The target was a CoA-binding domain-containing protein from Bacteroidota.

Target sequence: MTITKANIDIFLTHKNIAVIGASARTKKFGNEVIKELVKKGYAVYPIHLTAETLEGVKCYHSIGELPAEVQSIHISTNNKKANDIIVAAKQKGMTQIWVQQRSENEKTYDLANGVNMITNQCFLMHLGPVKGGHKFHRSIKSFFGKLPK

Starting minibinder sequence: DREFVRESQSDYDEFRASLEALENLFETGGYESLEELADIIQAVIWEVINVLSYIEDNGDDSEEIVEIFEKIEKVLDDLERLLRRVRAA

All structures and outcomes described here were predicted by computation, and none was measured in an experiment.

## Round 1: A17M, N50L, V51Q and Y54Q

Together, A17M, N50L, V51Q and Y54Q gave a design expected to be a weaker binder than the starting sequence, which remained the template. On the binder's second helix, Asn50 had rested against target Phe29 and Gln100 and hydrogen-bonded to the backbone of Gln101. Leucine filled the same site, but its side chain cannot form that bond. Both new glutamines still reached target Arg102, while position 17 made no steady contact in either form. Binder Glu7 and Glu80 also lost their salt bridges. The missing polar contacts may explain the result, though no single replacement could be blamed.

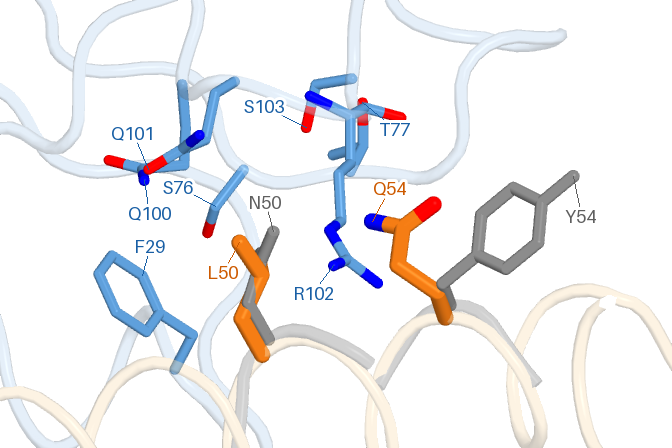
N50L and Y54Q, with old side chains in gray, new ones in orange, and target residues including Phe29, Gln100, Gln101 and Arg102 in blue. Each close-up shows one of several predicted models, with close polar atoms joined by dashes; a bond that most other predictions lack is treated as absent in the text.

## Round 2: E14R

The single replacement E14R was expected to make a stronger binder, and this design became the template. Glu14, on the binder's first helix, had made no lasting contact with the target. The arginine lay near target Arg102, a pairing of positive charges that would normally be unfavorable, so the contacts did not explain the gain.

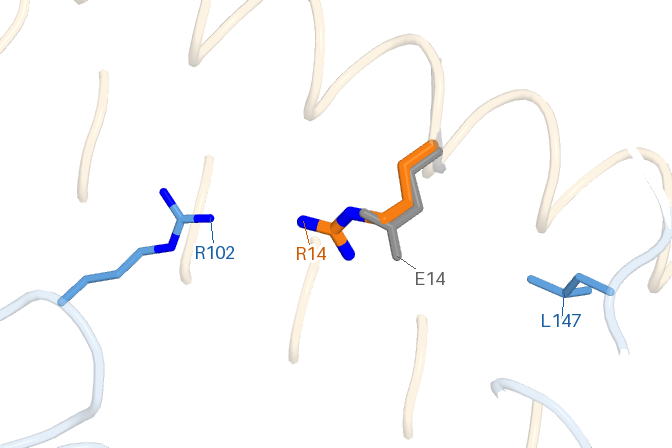
E14R with target Arg102 and Leu147.

## Round 3: D11S, R14L, E36R and N50W

With D11S, R14L, E36R and N50W, the design was expected to be a much weaker binder, and the template was kept. Binder Ser11 gave up the aspartate's salt bridge to target Arg102, and binder Arg36 lost the glutamate's hydrogen bond to target Ser139. The bulky tryptophan lay against target Phe29 and its surroundings without bonding to the Gln101 backbone. Binder Leu14 only grazed the target and removed the arginine that had just helped. Several losses probably added up.

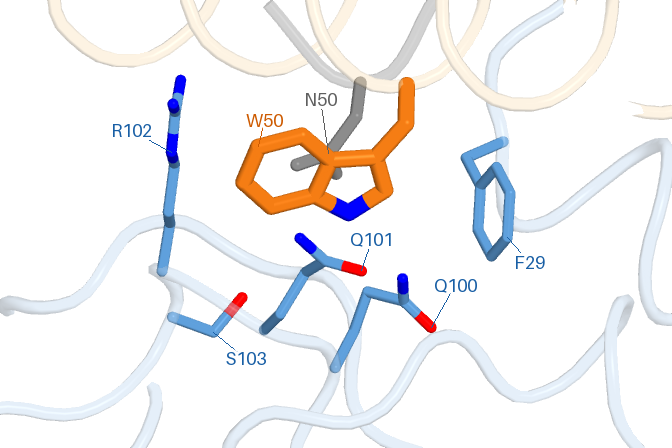
N50W among target Phe29, Gln100, Gln101, Arg102 and Ser103.

## Round 4: L25V and D57Y

Pairing L25V with D57Y was expected to yield a weaker binder, so neither was retained. Binder Leu25 had leaned on target Phe143, which the shorter valine scarcely reached. Near the end of the second helix, binder Asp57 had formed a salt bridge with target Lys28. Tyrosine instead lay against target Lys28, Thr77 and Asn78 and hydrogen-bonded to the Gly21 backbone. These new contacts apparently did not make up for what was lost at one or both positions.

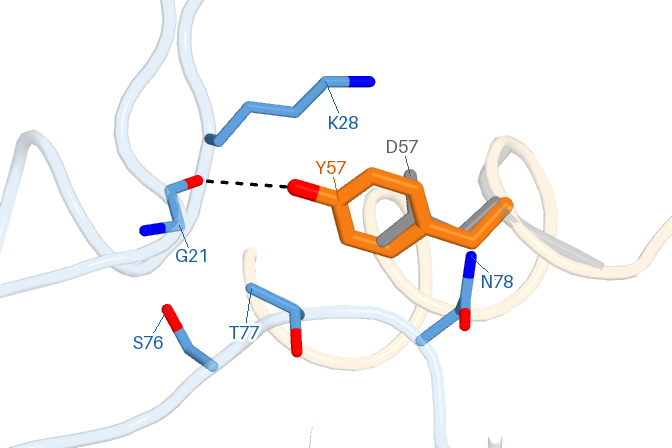
D57Y near target Gly21, Lys28, Thr77 and Asn78.

## Round 5: S18G and D57N

S18G and D57N produced what was expected to be a stronger binder, and both entered the template. Binder Asn57 exchanged the salt bridge for hydrogen bonds to target Lys28 and the Ser76 backbone, while staying against Asn78. An amide can both donate and accept hydrogen bonds, which may suit these target loops.

Position 18 only brushed the target before and after, but other contacts shifted. Binder Arg14 and Ala17 settled against target Leu147 and Pro148, and binder Glu32 gained a salt bridge to target Lys135, while binder Leu25 and Val51 lost their packing. Either replacement could have contributed.

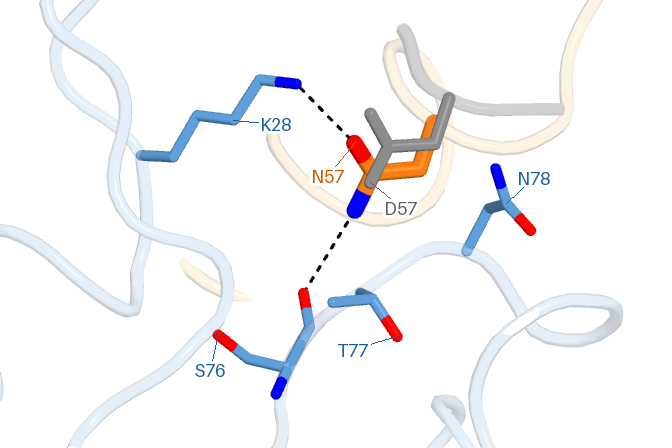
D57N beside target Lys28, Ser76, Thr77 and Asn78.

## Round 6: N57L

On its own, N57L was expected to give a weaker binder, and the template kept its asparagine. Leucine touched target Lys28, Thr77 and Asn78 but could make neither of the amide's hydrogen bonds. The neighboring binder Asn58 also lost a hydrogen bond to target Asn79. Because leucine and asparagine are similar in size, the result suggested that polarity mattered here.

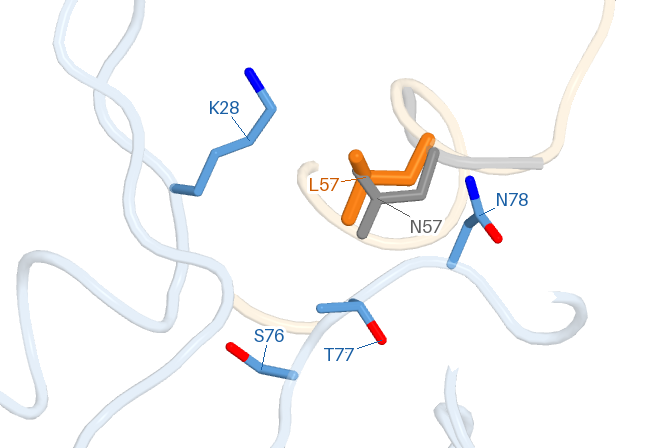
N57L with target Lys28, Ser76, Thr77 and Asn78.

## Round 7: S10A

The S10A variant was expected to bind about as well as the template, which stayed in place. Binder Ser10 had hydrogen-bonded to the backbone of target Lys149, whereas alanine made no steady contact. Lys149 ends the target chain, and a bond to an exposed, possibly mobile terminus may be worth little.

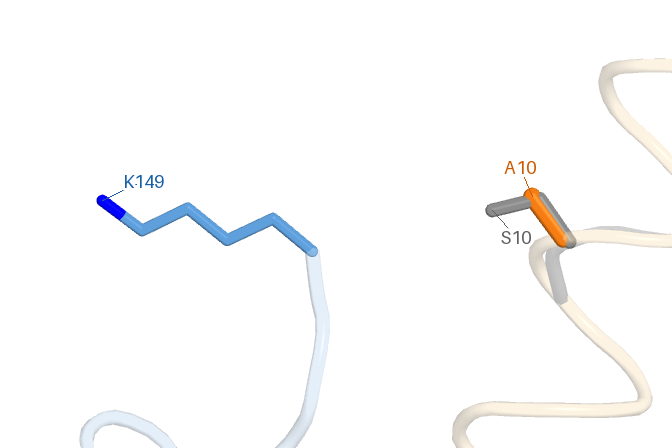
S10A and target Lys149.

## Round 8: D1S and N58Q

D1S and N58Q left predicted binding essentially unchanged and were not carried forward. The binder's first residue had no regular partner in either version. Binder Asn58 had touched target Asn78 and bonded to both the backbone and side chain of Asn79, and glutamine kept only the side-chain bond. Meanwhile, binder Asn57 lost its bond to target Ser76 and gained one from its own backbone to target Asn78. The rearrangements may have roughly balanced.

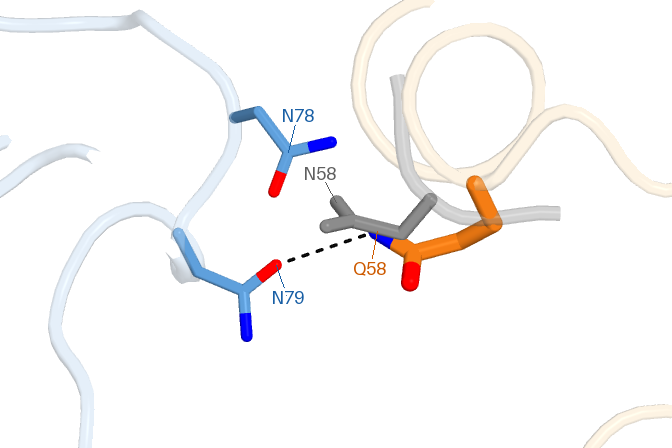
N58Q next to target Asn78 and Asn79.

## Round 9: E7Q

After E7Q, the design was expected to be a comparable binder, and the template was unchanged. Binder Glu7 had formed a salt bridge with target Arg102, which the neutral glutamine hardly contacted. That bridge appeared dispensable, perhaps because water competes effectively for charged groups at the edge of an interface.

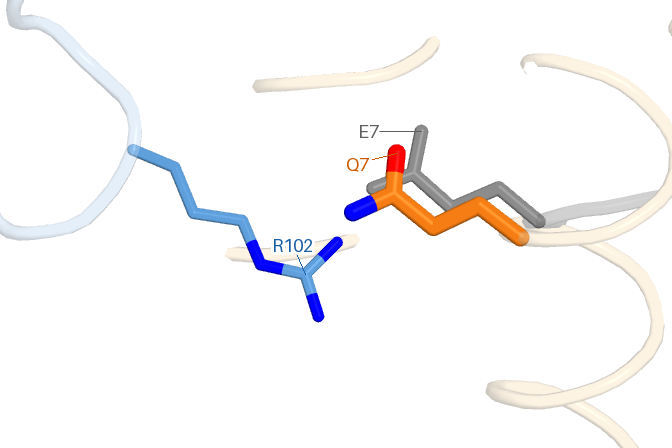
E7Q with target Arg102.

## Round 10: S53L

S53L was expected to make a far weaker binder and was discarded. Ser53, on the binder's second helix, had sat against target Lys28 and hydrogen-bonded to the backbone of Phe29. With leucine, the binder could not be placed reliably on the target, so no new contacts could be read. A plausible inference is that the larger side chain crowded a close approach to the target backbone while also removing the bonding hydroxyl.

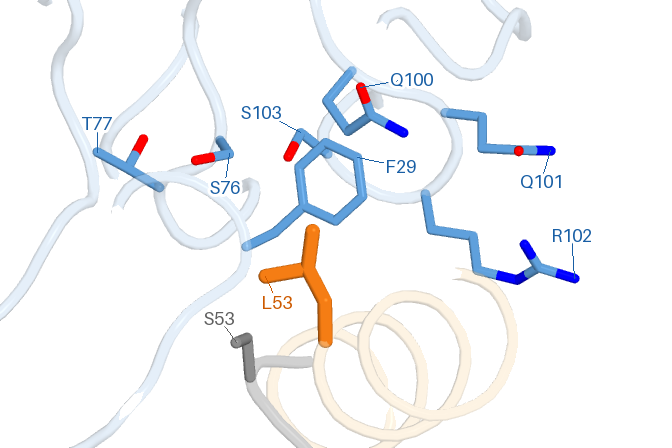
S53L with target residues including Phe29, Ser76, Thr77 and Gln100.

## Round 11: D11R

The charge reversal D11R gave a design expected to be a weaker binder, so Asp11 stayed in the template. Its salt bridge to target Arg102 gave way to two nearby positive charges, and binder Glu7 lost its bridge as well. Binder Arg14 moved away from target Arg102 and bonded to the target backbone at Phe144, Leu147 and Pro148, evidently without compensating. Repulsion at position 11 was a likely cause, although round 2 showed that it need not follow from every nearby arginine.

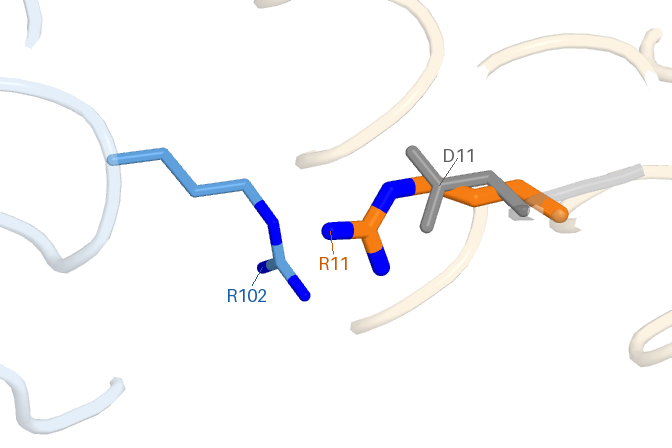
D11R beside target Arg102.

## Round 12: D13E, A21R, E36N and S53T

Combining D13E, A21R, E36N and S53T was expected to give a stronger binder, which became the new template. Binder Thr53 preserved the hydrogen bond to the target Phe29 backbone and added packing against that residue. Unlike leucine, threonine keeps a hydroxyl and is only a methyl group larger than serine.

Binder Arg21 held alanine's contact with target Phe143 and also reached Lys146, despite their like charges. Binder Asn36 maintained the hydrogen bond to target Ser139, and position 13 went from a faint contact to no steady one. The added packing may have helped, but no replacement was tested separately.

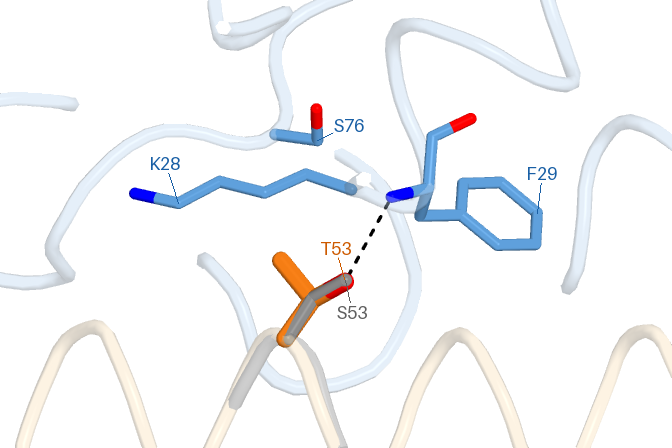
S53T with target Lys28, Phe29 and Ser76.

## Round 13: L22A, D39M, A43M and W46F

The variant carrying L22A, D39M, A43M and W46F was expected to be a weaker binder and was set aside. Shortening binder Leu22 nearly removed its contact with target Phe143. At position 39, methionine met target Pro129 where aspartate had met Phe136. Binder Met43 added target Met125 to alanine's partners, Phe136 and Ile140, and binder Phe46 touched target Glu36 and Leu124 as tryptophan had. Reduced coverage by the smaller side chains or crowding by the methionines could each have been responsible.

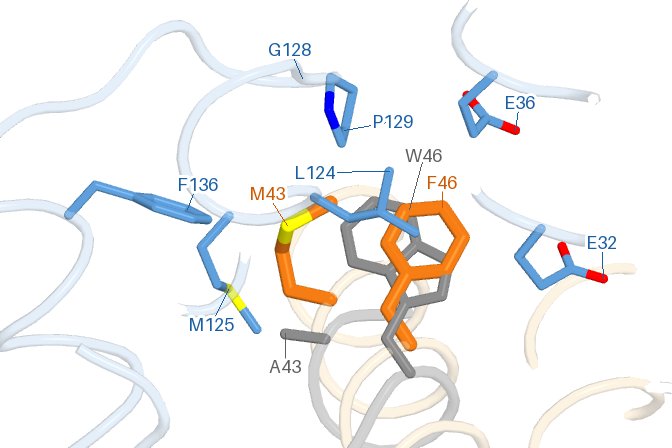
W46F and A43M with target residues including Glu36, Leu124, Met125 and Phe136.

## Round 14: I40F and N50M

For I40F with N50M, the expectation was a much weaker binder, and the template stood. Binder Ile40 had fitted against target Ser139, Ile140 and Phe143, and phenylalanine lost the Ser139 contact. Binder Met50 remained beside target Phe29 but lacked the bond to the Gln101 backbone. On the first helix, binder Arg14 and Ala17 also came away from the target's tail. The larger side chains may have altered how the binder sat, though their effects could not be separated.

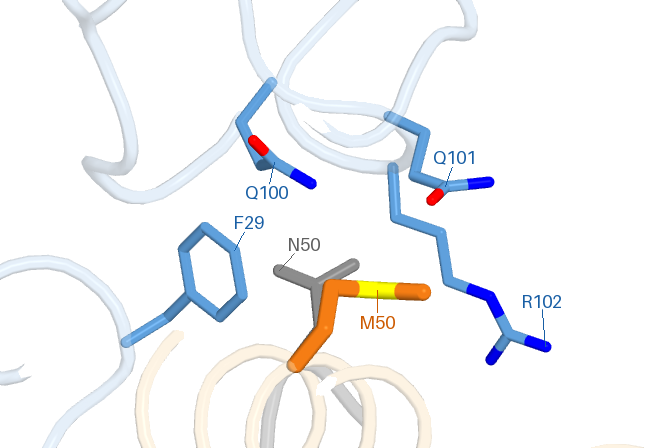
N50M among target Phe29, Gln100, Gln101 and Arg102.

## Round 15: D11S and N58S

D11S plus N58S was expected to give a binder of similar strength, and neither was adopted. Neither serine contacted the target steadily, so the salt bridge to target Arg102 and the hydrogen bonds to target Asn79 disappeared. Binder Glu7 lost its bridge too, but binder Glu47 paired with Arg102, possibly compensating. Binder Asn50 switched its hydrogen bond from the target Gln101 backbone to Gln100, suggesting that its exact partner could vary.

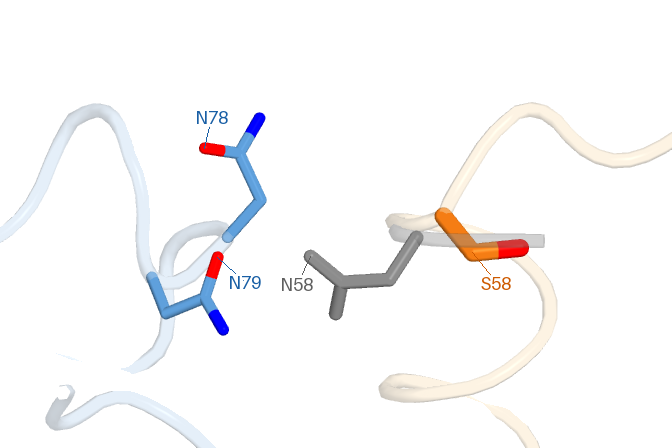
N58S near target Asn78 and Asn79.

## Round 16: N50E

N50E alone was expected to produce a weaker binder, so the template retained Asn50. Glutamate hydrogen-bonded to the side chains of target Gln100 and Gln101 and formed a salt bridge with Arg102. However, the bond to the Gln101 backbone was gone, and binder Glu7 and Asp11 lost their bridges to that arginine as binder Glu47 gained one. The cost of partly burying a charge may have outweighed the new bonds.

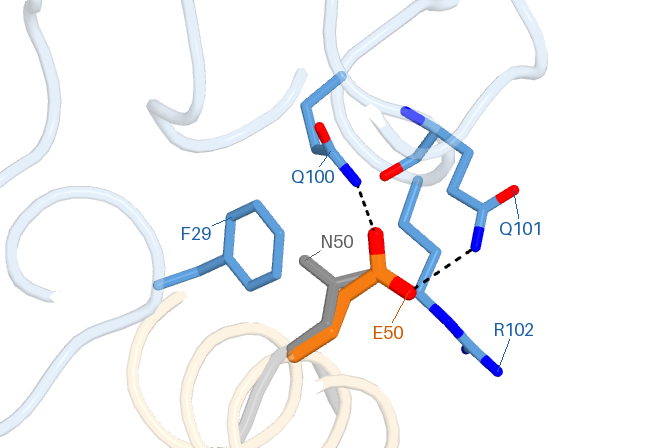
N50E with target Phe29, Gln100, Gln101 and Arg102.

## Round 17: E56Y

With E56Y, the design was expected to be a far weaker binder, and the replacement was dropped. Binder Glu56 had hydrogen-bonded to target Thr26 and rested against Thr26 and Lys28. The tyrosine variant had no dependable modelled placement, leaving the cause uncertain. This lysine-rich target loop may accommodate a flexible acidic side chain more readily than a bulky ring.

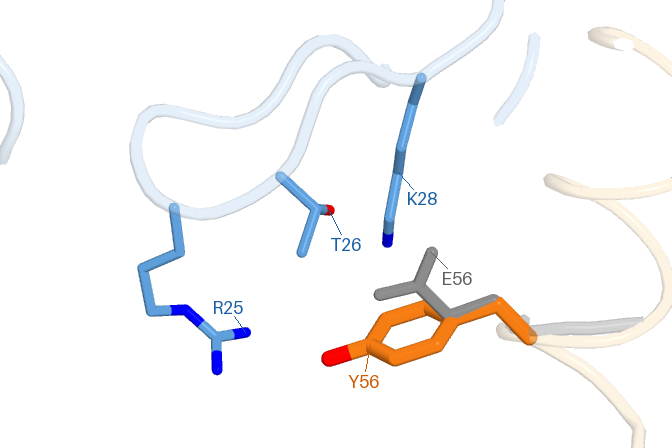
E56Y laid onto the earlier design's pose, with target Arg25, Thr26 and Lys28.

## The final design

The best design was the template from round 12, carrying D13E, E14R, S18G, A21R, E36N, S53T and D57N. It was expected to be a much stronger binder than the starting sequence, and its interface was predicted with confidence.

Final sequence: DREFVRESQSDYERFRAGLERLENLFETGGYESLENLADIIQAVIWEVINVLTYIENNGDDSEEIVEIFEKIEKVLDDLERLLRRVRAA

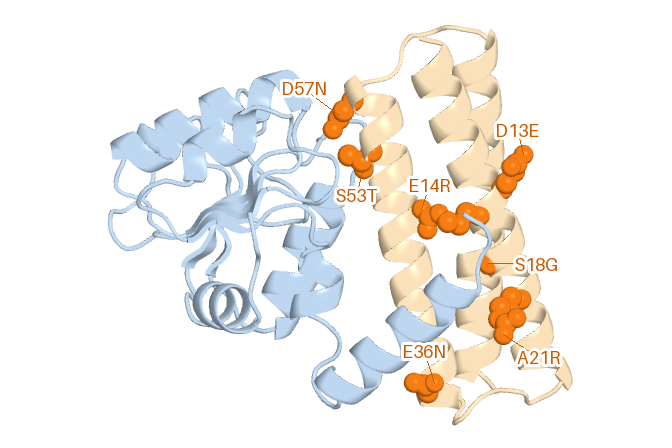
The whole final complex, with the target in pale blue, the binder in pale orange and the side chains that differ from the start as orange spheres.

## What the predictions favored

The binder's second helix carried most of the interface. Its Ile40, Ala43 and Val44, helped by Arg21 and Leu22 on the first helix, covered the hydrophobic target surface formed by Phe136, Ile140, Phe143 and Phe144. Binder Trp46 and Ile49 extended the packing to target Leu124 and Phe29.

Farther along that helix, the predictions favored compact, neutral side chains able to bond to the target backbone: Asn50, Thr53 or the original serine, and Asn57. They also favored keeping binder Glu56 against target Thr26 and Lys28. On the first helix, arginine was preferred to glutamate at position 14, for unclear reasons, while binder positions 7, 10, 11 and 58 tolerated mild replacements.

The predictions argued most directly against leucine at binder position 53 and tyrosine at 56, followed by leucine at 57, glutamate at 50 and arginine at 11. On the less direct evidence of combined replacements, they also discouraged hydrophobic residues at position 50 and resizing the side chains that already covered the target's hydrophobic surface, apart from the tolerated arginine at position 21.